Researcher: The target is a ricin B lectin domain-containing protein from Streptomyces.

Target sequence: MPRPDYGLGNGLMAPASQAAAGQTYSLYNEAVGQMLDSNSFGGNAITWSPNGSSYQRWTESPVPGATGVQLRDSARGRCLEAPSSTGEPVALAVCNQYTPTQRWKLVVEGDNTLIARASNPGEVIGATGGNGQVRLETKTNSRSQRWVVSPG

Starting minibinder: LSRAEFLKLQLNGAFDFVDKIAKAIEKGNASKEELKKQIDEAKKMYRNLKKKRIKYGITKEALKELGYDVEEKEKEFAKKIKELEKKVAKLQ

Folding the sequences together gives this model.
């Protein structure tokens, strides 16, 4: 059914779809043929072969009073965090709702989605190669910056 | 991709995950505790993909037509997992 259960009464009476819904999905990059992966043995996000694991599932969490969502991996519960400069790897960090570099927007463009910084939507996550680091990049028309969102 | 084609990618990806664990053991990059966790995740991953195949009604014959022999691959996966468990048990 459409929404996961929550820790506080589970939206039976609340407007749960707005504040409490943390959708979980995977993110497939067609340019490299791989998933956004929280890197089971490392601290930076990568792309890796699709495998259905919790390392490839991401739960979005709205941040009250701010635009964008945190993206938390299901395996280790870490959040995607933008580096200070484009060209640098995207990290996995302890989730902190007050850290602006952990807020992202999923911007739909046709059948694909950009994963853009909430504070600077001209900066997006891009794949660099198979089994490789994902990096924060200036937005271009590159397929390596476009992701297919898949539920679950 | 069709559901069957994507499932095949995920099944092969589970083998890639097992190979990642094997490489981590060879390089000494992870603790015994972390390696046990990764092996458990690999087992869970493969079980869930089998459940997904059944849920979507994807037959063993359909996967074999795509180049994935389910019965042979299940034996291979189980063997690789046992080999990893043996190696990890010997670690200090």

All structures and binding effects discussed here are computed predictions, not experimental measurements.

What does Phe6Met + Gln10Lys + Lys20Pro do to the binder?

Modeller: Phe6 rests against target Pro50, Gln10 against target Pro50 and Asn51, and Lys20 against target Phe41 and Trp48. This trial is predicted to impair binding greatly, leaving no reliable pose. Proline probably disrupts the first helix, though its effect isn't isolated.

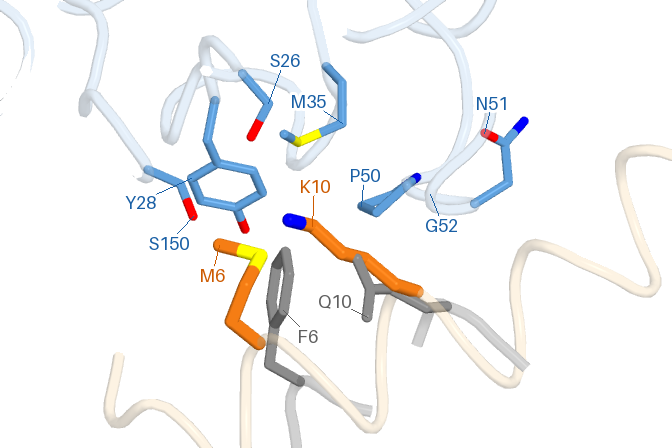
Gln10Lys and Phe6Met near target Tyr28, Pro50 and Asn51, with old side chains gray, new ones orange and target residues blue. Dashes in these pictures mark polar contacts in a single prediction; the text goes by what most predictions agree on, which may be fewer bonds.

Researcher: What about Leu9Gly + Leu49Ile?

Modeller: These leucines only graze target Pro50 and Asn51, respectively. The edits are predicted to impair binding severely, and the binder's placement becomes uncertain. Such light contacts don't explain that; glycine may destabilize the helix.

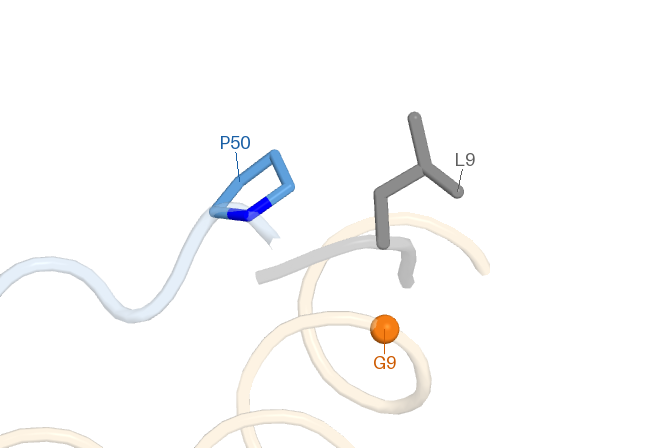
Leu9Gly beside target Pro50.

Researcher: And Lys20Ser + Leu35Ile?

Modeller: Both original residues touch target Phe41, and Lys20 also meets target Trp48. This pair is predicted to impair binding sharply. Ser20 keeps Phe41 but misses Trp48, while binder Ile35 and Ala30 lose steady contact with Phe41. Shortening one side chain and rebranching the other probably loosens the packing around that ring.

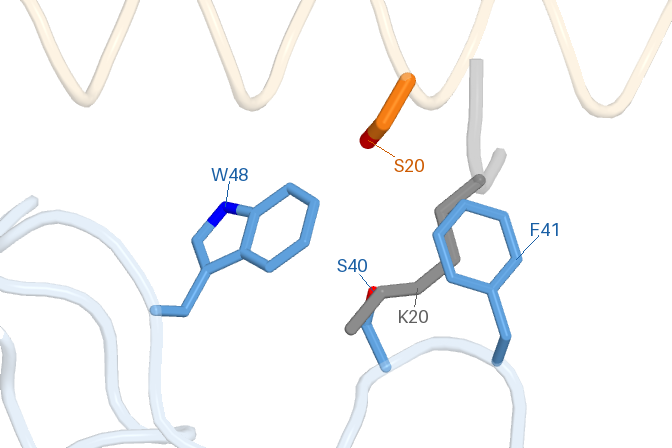
Lys20Ser with target Ser40, Phe41 and Trp48.

Researcher: How does Gln10Glu + Leu35Met fare?

Modeller: Gln10 lies against target Pro50 and Asn51, and Leu35, in the second helix, against target Phe41. Together the edits are predicted to impair binding. Both replacements keep those partners, and binder Glu34 gains a salt bridge to target Arg76, but binder Ala30 loses Phe41. A poorer fit around the ring may outweigh the new charge pair.

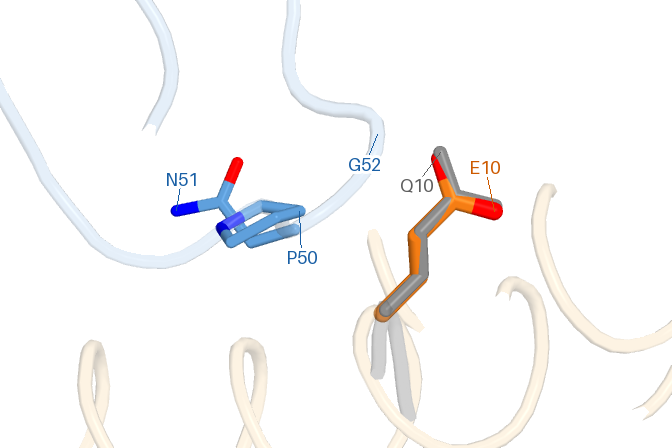
Gln10Glu beside target Pro50, Asn51 and Gly52.

Researcher: What happens with Gln10Phe + Asp16Met?

Modeller: Gln10 contacts target Pro50 and Asn51, while Asp16 hydrogen-bonds to target Ser49. The combination is predicted to impair binding greatly, with no dependable pose. Methionine cannot reproduce that bond, and two hydrophobic replacements may suit this largely polar loop poorly.

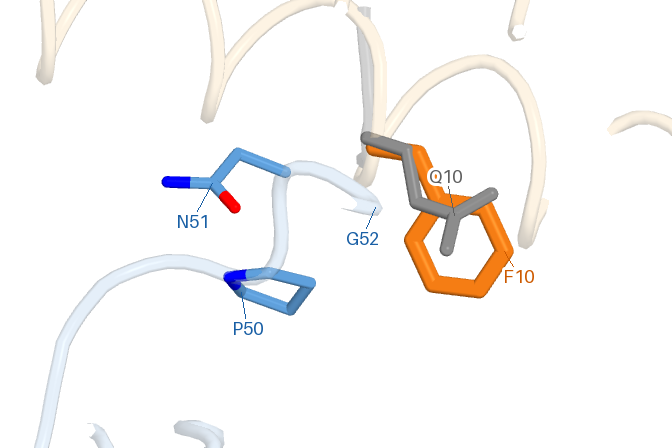
Gln10Phe laid onto the earlier design's pose, near target Pro50 and Asn51.

Researcher: And Phe6Met + Gln38Met?

Modeller: Phe6 touches target Pro50. Gln38 hydrogen-bonds to the target's Ser40 backbone and side chain and to Tyr55, and leans on Phe41. These edits are predicted to impair binding by a wide margin. Met6 merely brushes target Tyr6. Met38 keeps Phe41 without the hydrogen bonds, and binder Leu35 loses that ring. The missing bonds plausibly outweigh new contacts from binder Lys20 and Glu41 to target Asn39 and Ser53, respectively.

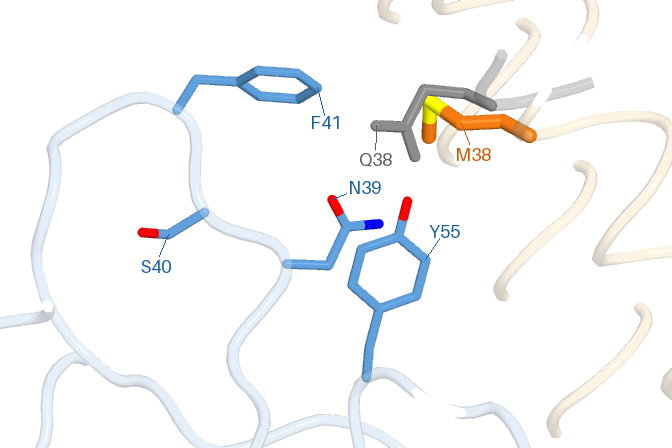
Gln38Met among target Ser40, Phe41 and Tyr55.

Researcher: What about Gln10Glu + Met45Ile?

Modeller: Gln10 meets target Pro50 and Asn51, and Met45 meets target Asn51 and Ser53. This trial is predicted to improve binding, so it replaces the starting sequence as the best design so far. Both positions keep their partners, so the contacts don't explain the gain. Isoleucine may fit more firmly than flexible methionine, but neither edit is tested alone.

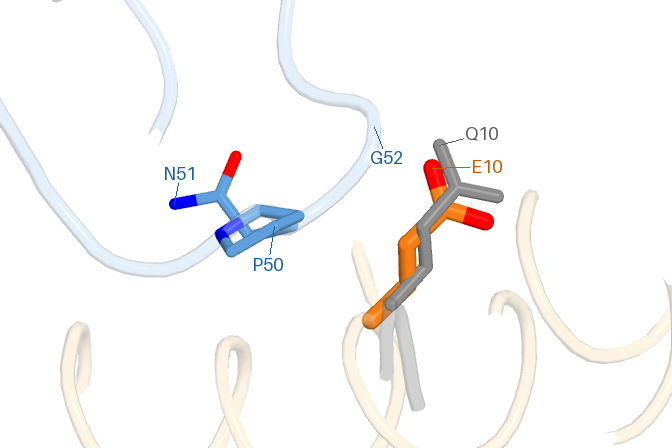
Gln10Glu near target Pro50, Asn51 and Gly52.

Researcher: From there, what does Phe17Arg + Glu41Leu + Tyr56Phe do?

Modeller: Phe17 sits against target Ser40 and Tyr55, and Glu41 also touches that tyrosine. Binder Tyr56 has no stable target contact. The set is predicted to impair binding severely, and no clear pose emerges. Putting a charge where an aromatic ring was packed is one possible cause.

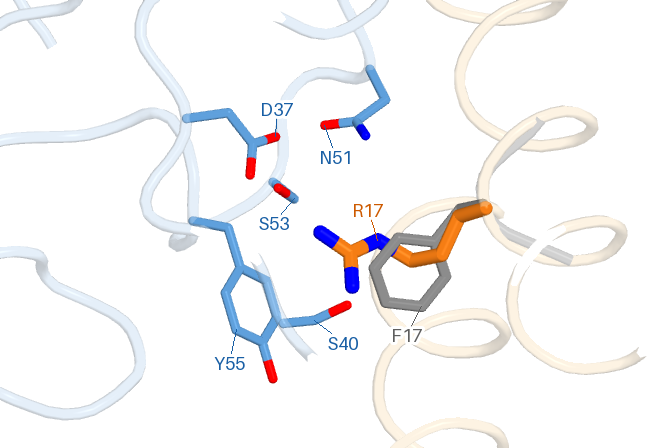
Phe17Arg laid onto the earlier design's pose, near target Ser40 and Tyr55.

Researcher: And Glu10Val + Phe17Ser?

Modeller: Glu10 contacts target Pro50 and Asn51, and Phe17 target Ser40 and Tyr55. Changing both is predicted to impair binding greatly. The binder has no trustworthy placement; serine may leave a gap where the ring was, and valine is less suited to a helix.

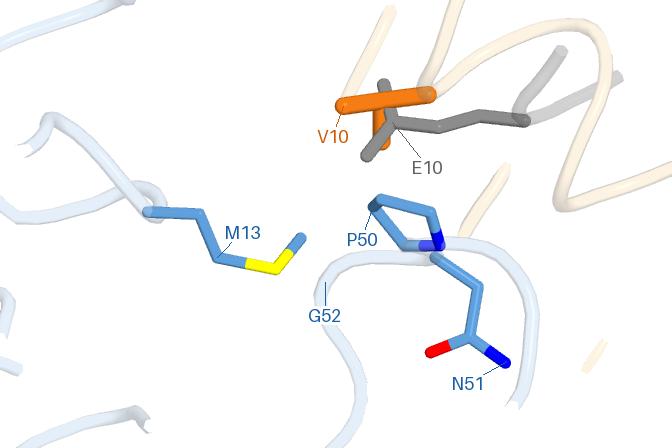
Glu10Val near target Pro50 and Asn51.

Researcher: How about Gly13Asn + Phe17Ala + Glu34Val?

Modeller: Gly13 skims target Ser49, Pro50 and Asn51, Phe17 rests on target Ser40 and Tyr55, and Glu34 grazes target Ser40 and Phe41. These edits are predicted to impair binding heavily, leaving the pose unresolved. Alanine removes the ring, and asparagine may crowd the target loop.

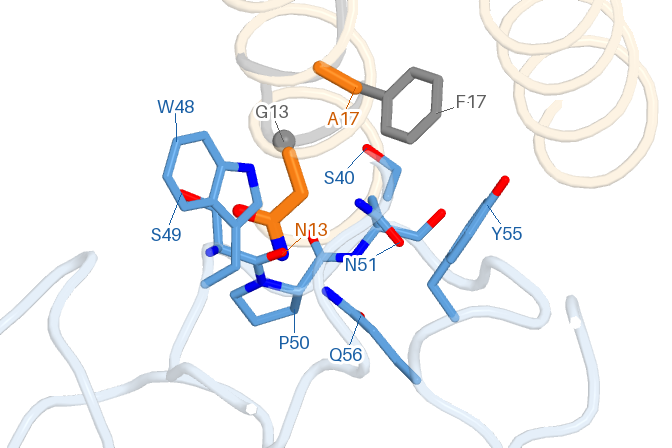
Gly13Asn and Phe17Ala laid onto the earlier design's pose, near target Ser40, Ser49, Pro50 and Tyr55.

Researcher: What comes of Phe6Met + Lys20Pro + Ile45Met?

Modeller: Here Phe6 touches target Tyr28 and Pro50, Lys20 target Phe41 and Trp48, and Ile45 target Asn51 and Ser53. The trial is predicted to impair binding greatly, with no reliable pose. Proline within a helix is again a suspect, though Phe6Met accompanies it both times.

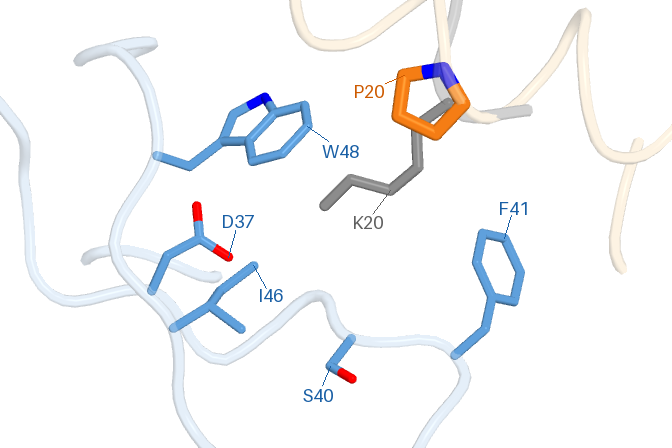
Lys20Pro near target Ser40, Phe41 and Trp48.

Researcher: And Ala30Val + Val70Thr?

Modeller: Ala30, in a binder loop, touches target Phe41; Val70, in the fourth helix, makes no lasting target contact. The pair is predicted to improve binding, and both edits enter the best design so far. Val30 keeps Phe41, Thr70 gains no steady partner, and binder Asp16 loses a contact with target Trp48. The larger valine may cover Phe41 better, although Thr70 could contribute indirectly.

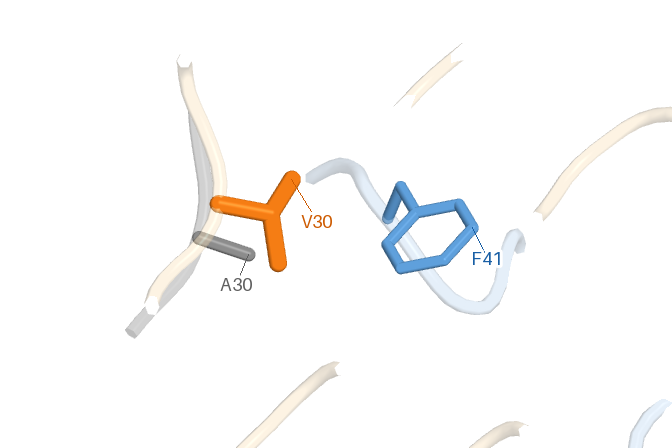
Ala30Val beside target Phe41.

Researcher: What about Phe6Asn + Phe17Gln?

Modeller: Phe6 lies against target Tyr28 and Pro50, and Phe17 against target Ser40 and Tyr55. Replacing both rings is predicted to impair binding. Binder Asn6 and Leu1 now touch target Pro4, and Gln17 hydrogen-bonds to target Ser40 and Trp48. Binder Lys20 switches its hydrogen bond from target Ser40 to Asn39. The new contacts apparently don't repay the lost aromatic packing.

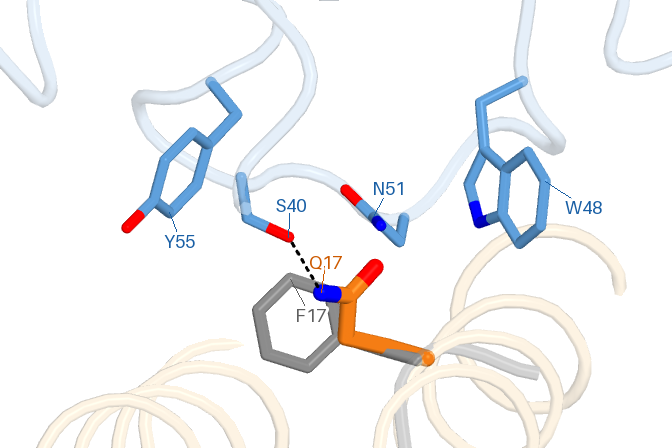
Phe17Gln among target Ser40, Trp48 and Tyr55.

Researcher: How does Asp16Asn + Lys55Arg fare?

Modeller: Asp16 touches and hydrogen-bonds to target Ser49, while Lys55 has no consistent target partner. This trial is predicted to impair binding. Asn16 keeps the bond without the packing, Arg55 remains unengaged, and binder Ile45 and Leu49 lose target Asn51. That suggests a shift along the target loop, though either edit could be responsible.

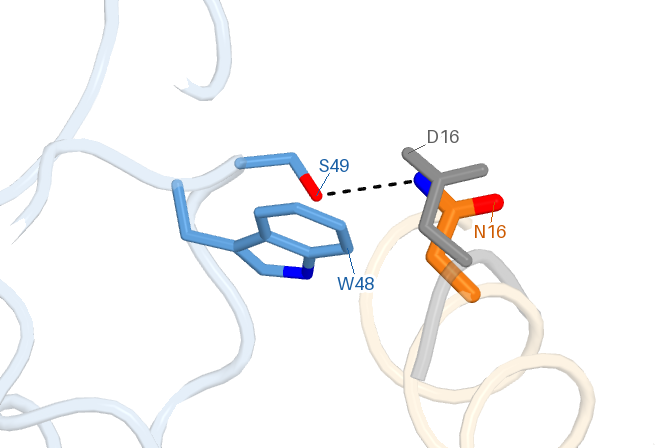
Asp16Asn beside target Trp48 and Ser49.

Researcher: And Leu1Tyr + Ala24Met + Asp40Lys?

Modeller: Ala24, in the first helix, touches target Phe41; Leu1 and Asp40 have no steady target contacts. The combination is predicted to improve binding, and all three edits are kept. Met24 lies against Phe41, Tyr1 brushes target Tyr28, and Lys40 stays unengaged. Binder Gln38 gains packing and a backbone hydrogen bond with target Ser40, while losing its bond to target Tyr55. Methionine may wrap Phe41 more fully, but its share can't be separated.

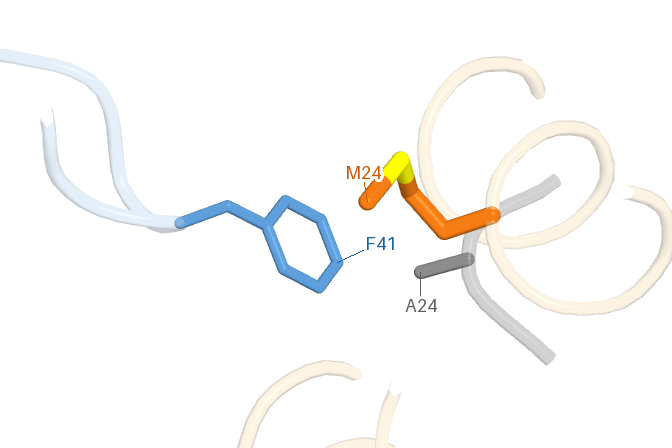
Ala24Met beside target Phe41.

Researcher: Which design is best overall?

Modeller: It carries Leu1Tyr + Gln10Glu + Ala24Met + Ala30Val + Asp40Lys + Met45Ile + Val70Thr, a set that is predicted to improve binding greatly over the start, with a confidently modelled interface.

Final sequence: YSRAEFLKLELNGAFDFVDKIAKMIEKGNVSKEELKKQIKEAKKIYRNLKKKRIKYGITKEALKELGYDTEEKEKEFAKKIKELEKKVAKLQ

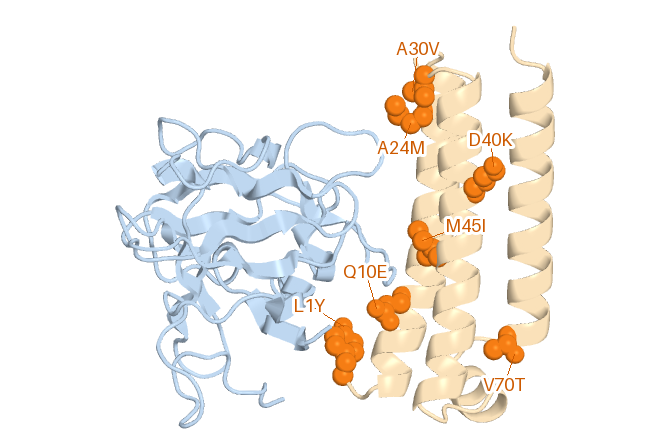
The final complex, with the target pale blue, the binder pale orange and side chains differing from the start as orange spheres.

Researcher: What does this target want from a binder?

Modeller: The predictions favor nonpolar packing around target Phe41, supplied by binder Met24, Val30, Leu35 and the long chain of Lys20, which also reaches target Trp48. They favor aromatic rings at binder position 17, against target Ser40, and position 6, against target Tyr28 and Pro50. Polar anchors come from binder Gln38 and Lys20 bonding to target Ser40, and binder Asp16 to target Ser49. Binder Glu10, Ile45 and Leu49 line the target loop around Asn51, while binder Glu41 meets target Tyr55.

Because the edits come in groups, each preference is an inference. The predictions argue against introducing proline or glycine into the first helix, removing either aromatic ring, shortening Lys20, reshaping Leu35, or trading the polar anchors for hydrophobic side chains.